Minibinder variants against an AA9 lytic polysaccharide monooxygenase

The target is an AA9 family lytic polysaccharide monooxygenase from Pezizomycotina.

Target sequence: MKNLSVLLSLAATFQGALAHYRWTSLVANGTKTADYYFVRQNTNYNSPVTDVTSNDIRCNAGGLASGASTNTATITAGSTVGFALDQSIYHIGPIQVYMSKAPSTASSYDGSGDWFKLAQLGPSFSSGAINWDATQVGQYTFKLPSSTPSGQYLLRVEHIAVHAASGANGAQFYISCANVNVVGGGSGKPGPTIKLPGGYKATDPGILFNPYYPVPTSYTFPGPAVWSG

Starting binder sequence: MSLFMSDEEEKKSKELFLEFLEIFEQALKDNFTDKMTEEKAEAMMKNFFNQYKHNKKLSPKYLKLMKEELLKIVKEAFKKR

Structure prediction before any mutation:
Amino acid sequence: MKNLSVLLSLAATFQGALAHYRWTSLVANGTKTADYYFVRQNTNYNSPVTDVTSNDIRCNAGGLASGASTNTATITAGSTVGFALDQSIYHIGPIQVYMSKAPSTASSYDGSGDWFKLAQLGPSFSSGAINWDATQVGQYTFKLPSSTPSGQYLLRVEHIAVHAASGANGAQFYISCANVNVVGGGSGKPGPTIKLPGGYKATDPGILFNPYYPVPTSYTFPGPAVWSG
Amino acid sequence: MSLFMSDEEEKKSKELFLEFLEIFEQALKDNFTDKMTEEKAEAMMKNFFNQYKHNKKLSPKYLKLMKEELLKIVKEAFKKR
């Protein structure tokens, strides 16, 4: 270890070079599918989205344009589905999953409609400390409610890295969308919903968030309540 | 078995260790007002370490060094006051 004791001046010049996981594959029927086969290709590699007012908050940079060249996965309502990363998460922050029903095909859909939340994984508060369950996650899955109406959707995952989120636009969003066709669905009424952009504000308490000082005792997830079916 | 790190994994562990120290230095700087006490800064440091100590991308070597270096950062900040 060379010169670690003198980090104050030099360390300040190396911020932000290390963002480095991507949600590359859909997980369906217990199987991790091929990278970017059902997940829309992004153009920003492993860099995050930080502007919650940009259309990039939907499906990452380039994910609206790549929809037409991305395959659509058939998934069954009531099955376990999710996403896998190219490497495990190492920055603190939550995971959230949304879906938005396409008016026609998923591949042609730009995500401008209504988004409802299916799952979230946040911190726990125990022993006087905040602990983040998303840390070390290599894939995240959830049960799609069996009442989910059949049809074509965008399925969206995000990890919100909050390690630098105490300053304006400091939260880092690691986002992917998959094109999915839900079969075997029911008569559920998914909601509540938000628009993306529109549903997140840069000042939301789960986006503008200081994880270090004062020591947090709560965390407010951005966006709507989870729809449980 | 998962306890052994390759040379490539150890290099990545060092890079993350340095990034985590930078994050803490910036967080301390952002909160270093006249009202910040050494006791409060040490509590902040312990909370920071608790959030990162289970990160398996950090080798045991760098986890130990991180604990030591975080304390040095706090002590150095108050020596200049």
């Amino acid at each position: 270890m060379k010169n670690l004791s003198v980090l104050l001046s030099l360390a300040a010049t190396f911020q932000g070079a290390l963002a480095h996981y991507r949600w590359t594959s859909l997980v369906a029927n217990g199987t991790k599918t091929a990278d970017y086969y059902f997940v829309r290709q992004n153009t920003n590699y492993n860099s995050p989205v930080t502007d919650v007012t940009s259309n990039d908050i939907r499906c990452n940079a380039g994910g609206l344009a790549s929809g037409a060249s991305t395959n659509t996965a058939t998934i069954t309502a009531g099955s376990t589905v999710g996403f896998a990363l190219d490497q495990s998460i190492y920055h603190i922050g939550p995971i959230q999953v949304y879906m938005s029903k396409a008016p026609s095909t998923a591949s042609s859909y730009d995500g401008s409609g209504d988004w409802f939340k299916l799952a979230q994984l946040g911190p726990s508060f125990s022993s006087g400390a905040i602990n983040w369950d998303a840390t070390q996650v290599g894939q995240y899955t959830f049960k799609l409610p069996s009442s989910t109406p059949s049809g074509q959707y965008l399925l969206r995952v995000e990890h919100i890295a909050v390690h630098a989120a105490s300053g304006a636009n400091g939260a880092q969003f690691y986002i992917s969308c998959a094109n999915v066709n839900v079969v075997g669905g029911g008569s559920g009424k998914p909601g509540p919903t938000i628009k993306l952009p529109g549903g997140y504000k840069a000042t939301d308490p789960g986006i503008l968030f200081n994880p270090y000082y004062p020591v947090p005792t709560s965390y407010t997830f951005p966006g709507p309540a989870v729809w449980s079916g | 078995m998962s306890l052994f790190m390759s040379d490539e994994e150890e290099k990545k562990s060092k890079e993350l260790f340095l990034e985590f120290l930078e994050i803490f230095e910036q967080a301390l700087k952002d909160n270093f007002t006249d009202k910040m006490t050494e006791e409060k800064a040490e509590a902040m440091m312990k909370n920071f370490f608790n959030q990162y100590k289970h990160n398996k991308k950090l080798s045991p070597k760098y986890l130990k060094l991180m604990k030591e270096e975080l304390l040095k950062i706090v002590k150095e900040a108050f020596k200049k006051r």

Every structure and outcome here reflects how a prediction model sees the interface, and none comes from a laboratory measurement.

With the starting binder as the baseline, what happens when Phe48→Tyr in helix 2 is combined with Glu69→Gln in helix 3?

Result: Predicted binding is weaker, and the baseline stays. Binder residue 48 rests against target Tyr212 with or without the added hydroxyl, while residue 69 has no steady target contact in either form. That makes position 48 the likelier cause, although this mutant cannot separate the changes.

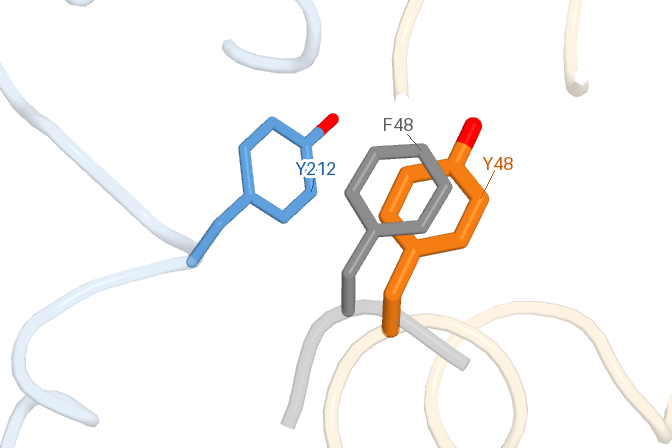
Phe48→Tyr beside target Tyr212, with the old side chain in gray, the new one in orange and the target in blue. Only one of the repeated predictions is pictured each time, with dashes for its possible hydrogen bonds; some don't hold up in repeat predictions, and the text doesn't count them.

How does Lys57→Arg, in the binder loop after helix 2, affect the prediction?

Result: Predicted binding is about the same, so the change is not kept. Like lysine, arginine hydrogen-bonds to target Gln87 and touches Tyr90. It gives up the contact with target Ser88, and binder Asn55 stops packing against Tyr90. Either long, positively charged side chain appears to serve.

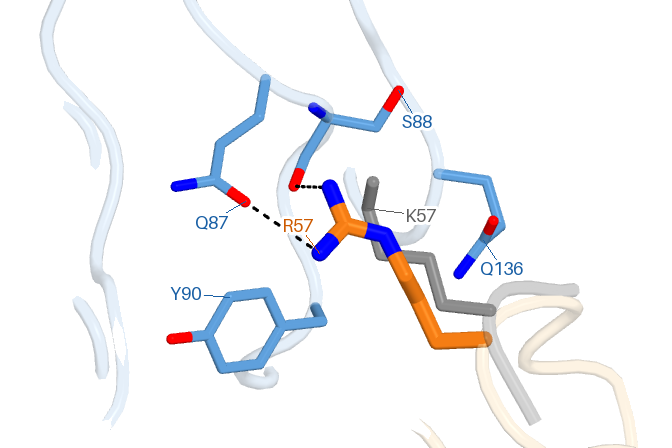
Lys57→Arg with target Gln87, Ser88, Tyr90 and Gln136.

What does Ile23→Trp do in the binder's first helix?

Result: It is predicted to impair binding severely, and Ile23 stays. Isoleucine fits against target His163 and Tyr212, whereas tryptophan lies against His163 and His91. Binder Glu19 also loses its hydrogen bond to His91. The large indole probably does not fit the space beside Tyr212, and new contacts from helix 2 to target Ala129 and Ile130 do not compensate.

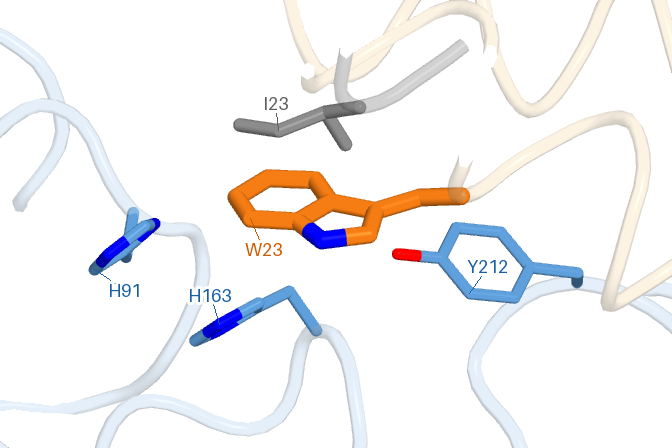
Ile23→Trp with target His91, His163 and Tyr212.

How does a mutant carrying Tyr62→Asp in helix 3 compare with the baseline?

Result: The two come out roughly level in the prediction, and the baseline stands. Neither residue holds a steady contact with the target, which may explain why an acid can replace an aromatic ring. Elsewhere, binder Lys12 meets target Tyr90, while binder Glu22 leaves target Ala11.

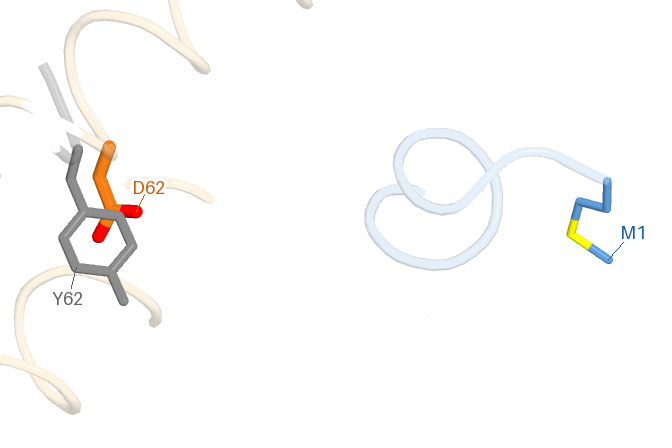
Tyr62→Asp, drawn with target Met1.

What is the effect of the binder change Phe48→Tyr on its own?

Result: It is computed to be unfavorable and is set aside. The ring still meets target Tyr212, but binder Tyr52 loses its hydrogen bond to that residue, and helix 2 picks up contacts with target Ala129 and Ile130. The polar hydroxyl may disturb a close fit around Tyr212. Evidently the predicted penalty does not require Glu69→Gln.

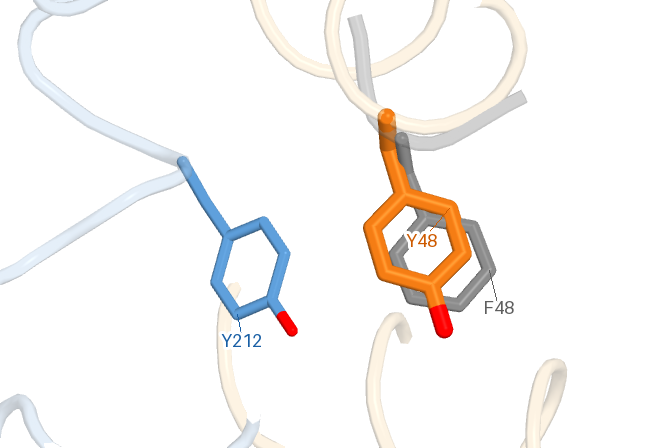
Phe48→Tyr as a single change, next to target Tyr212.

What follows from pairing Phe17→Leu in binder helix 1 with Tyr52→Phe in helix 2?

Result: The pair is expected to reduce affinity, so neither change is kept. Position 17 makes no lasting target contact before or after. Phe52 lies against target Ile92 and Tyr212 but lacks the hydroxyl that hydrogen-bonded to Tyr212. Losing that bond is a plausible cause, though an effect of Leu17 on the binder's own packing cannot be excluded.

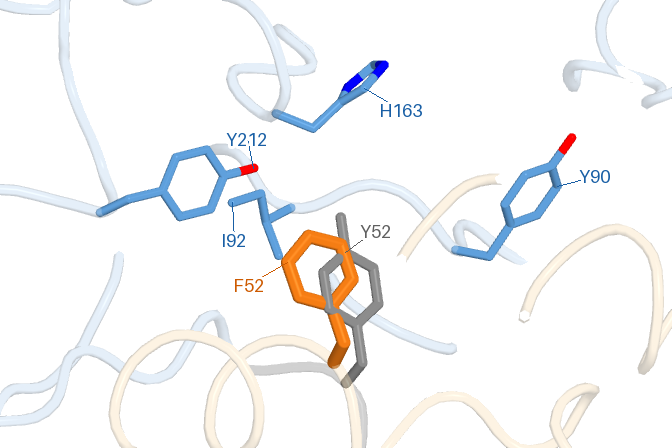
Tyr52→Phe among target Tyr90, Ile92, His163 and Tyr212.

How does the binder fare with Met44→Ser in helix 2?

Result: It comes out far behind in the prediction, and Met44 remains. Methionine spans target Tyr212 and Tyr213. Serine still touches Tyr213 and hydrogen-bonds to the backbone of Tyr212, but neither it nor binder Ala27 now packs against Tyr212. A small polar group seems a poor substitute for a long nonpolar chain across these rings, even with an added hydrogen bond.

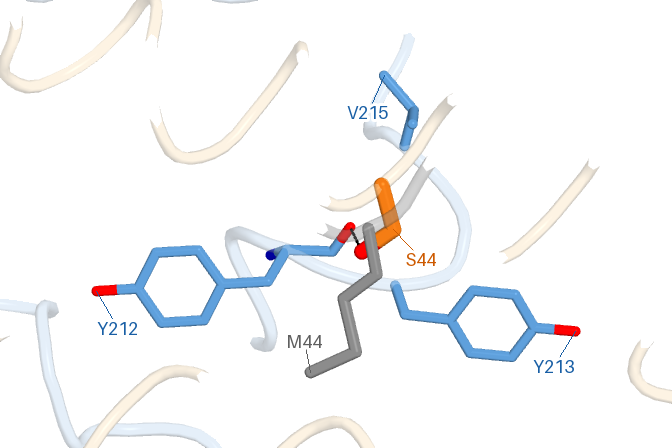
Met44→Ser with target Tyr212, Tyr213 and Val215.

What happens when binder helix 3 takes both Tyr62→Val and Glu69→Tyr?

Result: Expected affinity hardly moves, and the baseline is retained. Neither position engages the target steadily, with the old residues or the new. The hydrogen bond from binder Lys57 to target Gln87 disappears, as does the contact of binder Glu22 with target Ala11, suggesting that neither is essential.

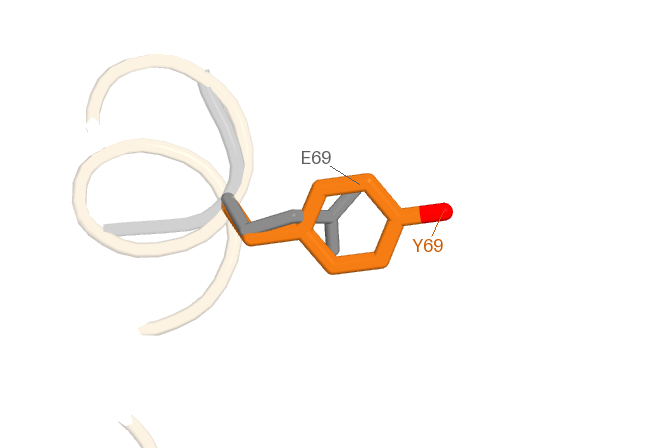
Glu69→Tyr, with the old binder laid onto the new pose and no target residue near enough to draw.

Where does Ala27→Met, in binder helix 1, leave the design?

Result: Predicted binding is weaker, so alanine stays. Both side chains touch target Tyr212, but with methionine present, binder Ile23 no longer does. Binder Gln51 shifts its packing from target Trp132 to Tyr212, and binder Asn55 loses its hydrogen bond to target Gln136. The longer chain probably crowds a spot suited to a small residue.

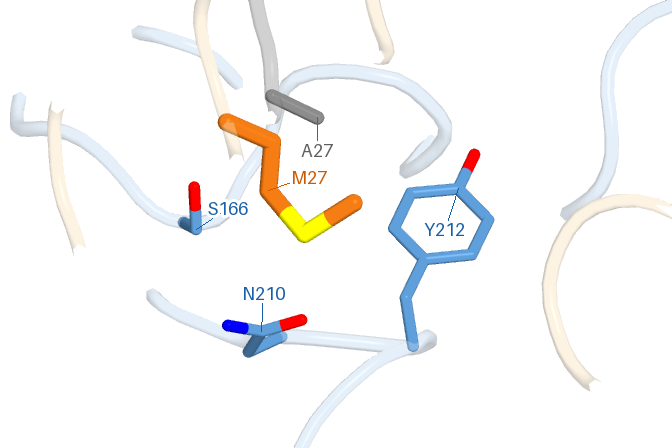
Ala27→Met with target Ser166, Asn210 and Tyr212.

What does the prediction make of Asn55→His in the binder loop?

Result: The change is computed to be unfavorable and is dropped. Histidine preserves the hydrogen bonds to target Gln136 and the Tyr90 backbone and adds packing against Gln136, while binder Lys57 loses touch with Tyr90. These contacts do not clearly explain the outcome.

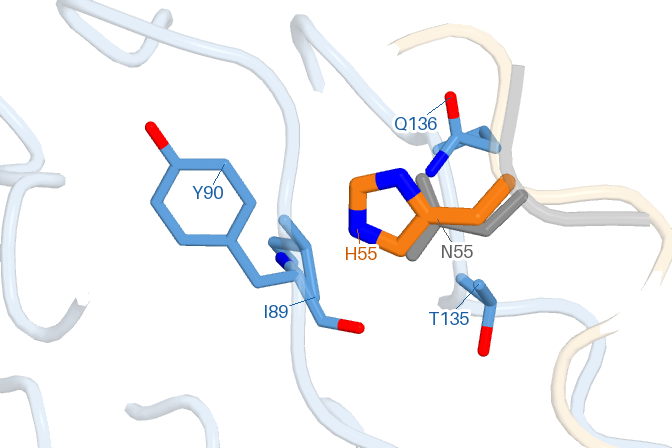
Asn55→His with target Ile89, Tyr90, Thr135 and Gln136.

How does Glu19→Phe in binder helix 1 compare with the baseline?

Result: It is computed to be about neutral and is not carried forward. Glutamate touches target Leu18 and hydrogen-bonds to His91. Phenylalanine cannot form that bond, but lies against Leu18, His91 and His163. The extra packing may roughly offset the lost polar interaction.

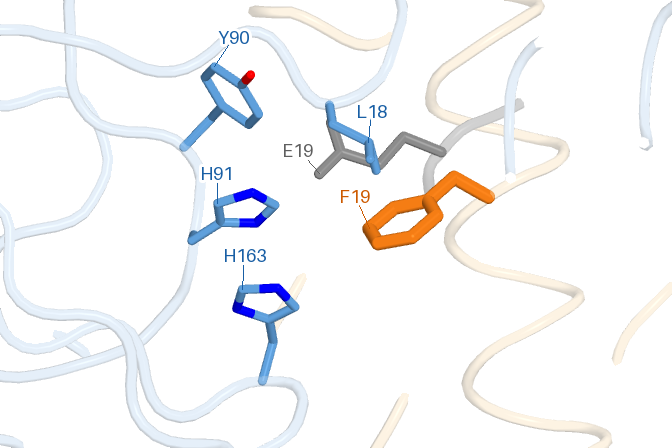
Glu19→Phe with target Leu18, Tyr90, His91 and His163.

What comes of making Leu21→Glu in binder helix 1 together with Phe48→Ile in helix 2?

Result: This mutant falls behind in the prediction, leaving the baseline in place. Glu21 lacks leucine's nonpolar contact with target Leu7. Ile48 still reaches target Tyr212, but offers a branched chain in place of a flat ring. The hydrogen bond between binder Glu19 and target His91 also goes. Either change, or both, could be responsible.

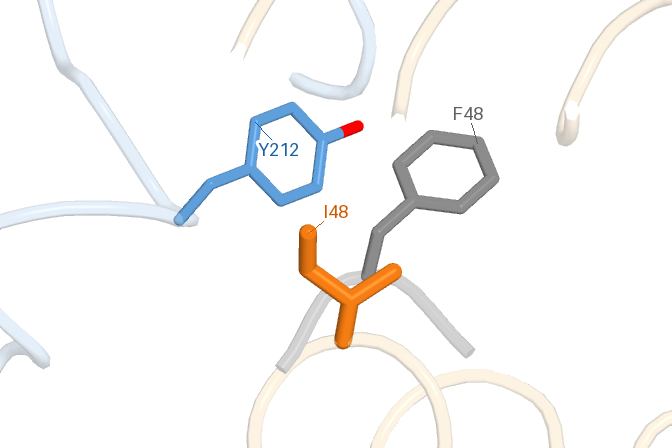
Phe48→Ile beside target Tyr212.

What about Phe48→Leu as the binder's only change?

Result: It is predicted to impair binding, and Phe48 is retained. Leucine touches target Tyr212, but binder Ala27 loses that contact, and binder Tyr52 hydrogen-bonds to the backbone of target Ile92 instead of to Tyr212. Taken with the tyrosine and isoleucine mutants, this suggests that a plain aromatic ring best supports the cluster around Tyr212.

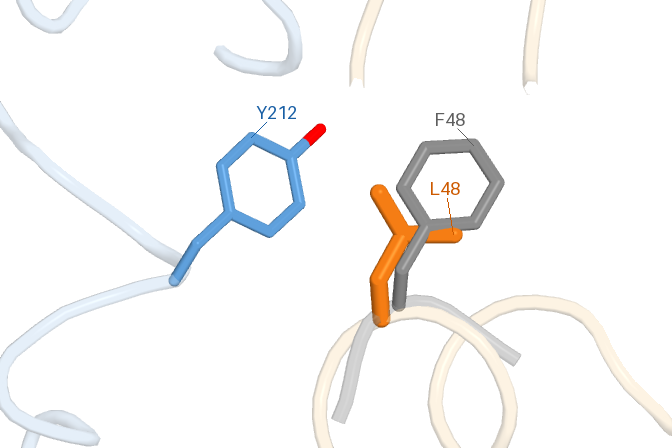
Phe48→Leu beside target Tyr212.

How does the binder respond to Glu19→Leu in helix 1?

Result: The change is expected to enhance affinity, and this mutant becomes the baseline. Leucine keeps the contact with target Leu18 and trades the His91 hydrogen bond for packing against Tyr90. Farther off, binder Asn31 gains a hydrogen bond to target Asn210 and binder Tyr52 settles against target Tyr212, while binder Glu22, Lys56 and Lys57 shed contacts. Since phenylalanine here is about neutral, leucine's shape probably matters as well as its nonpolar character.

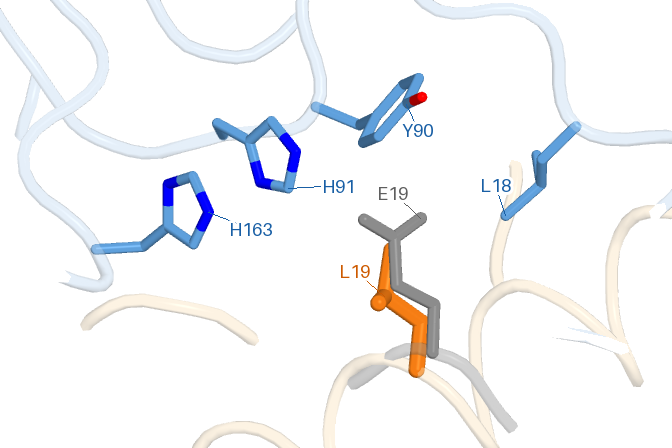
Glu19→Leu with target Leu18, Tyr90, His91 and His163.

On the Leu19 baseline, what is the effect of Phe20→Tyr in helix 1 plus Lys57→Arg in the loop?

Result: Predicted binding is stronger, and both changes are kept. Phe20 only grazes target Tyr90, whereas Tyr20, with its added hydroxyl, hydrogen-bonds to that residue's backbone. The hydrogen bond from position 57 moves from target Gln87 to Ser88. Binder Leu19 gains contact with target Gln15, and binder Asn55 with target Thr135 and Gln136, while binder Gln51 leaves target Ile92. The neutral outcome of Lys57→Arg on the earlier baseline points toward Tyr20, but no mutant isolates it.

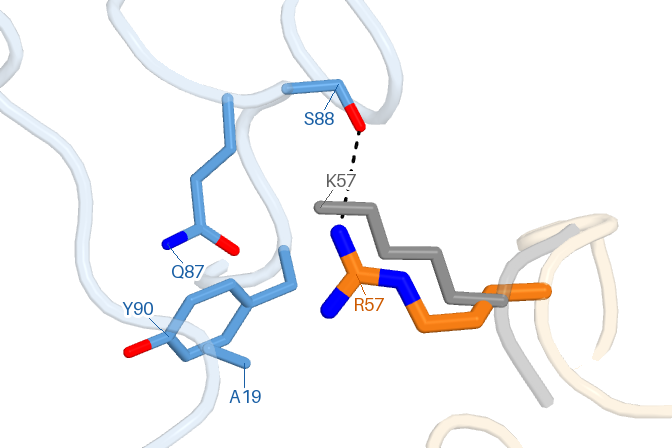
Lys57→Arg with target Ala19, Gln87, Ser88 and Tyr90.

The best design overall carries Glu19→Leu, Phe20→Tyr and Lys57→Arg. It comes out far ahead of the starting binder in the prediction, and its interface is modelled with confidence.

Final binder sequence: MSLFMSDEEEKKSKELFLLYLEIFEQALKDNFTDKMTEEKAEAMMKNFFNQYKHNKRLSPKYLKLMKEELLKIVKEAFKKR

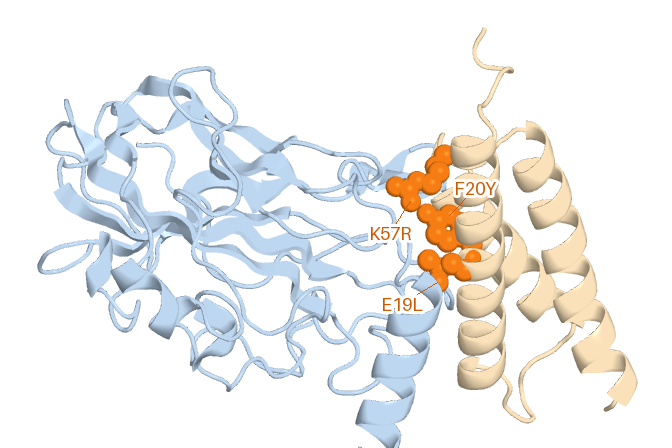
The whole final complex, with the target in pale blue, the binder in pale orange and the side chains that differ from the start as orange spheres.

Against this target, the predictions favor a snug, largely nonpolar cradle around target Tyr212 and Tyr213. On the binder, that means a long methionine at 44, an unmodified phenyl ring at 48 and a small alanine at 27, with isoleucine at 23 against target His163. Tyrosine, which hydrogen-bonds to Tyr212, appears preferable at 52, though the evidence comes from a paired change.

Around target Tyr90, they favor leucine at binder position 19 and, as a pair, a backbone-bonding tyrosine at 20 with arginine at 57. Binder amides supply further hydrogen bonds: Asn55, preferred over histidine, reaches target Gln136, while Asn47 and Gln51, neither of them varied, bond to the target backbone at Pro211.

The changes to avoid most, by these predictions, are a bulky ring at binder position 23 and a short polar residue at 44, followed by a longer chain at 27 and replacement of Phe48. Binder positions 62 and 69 make no steady target contact, and the changes tried there bring no predicted gain.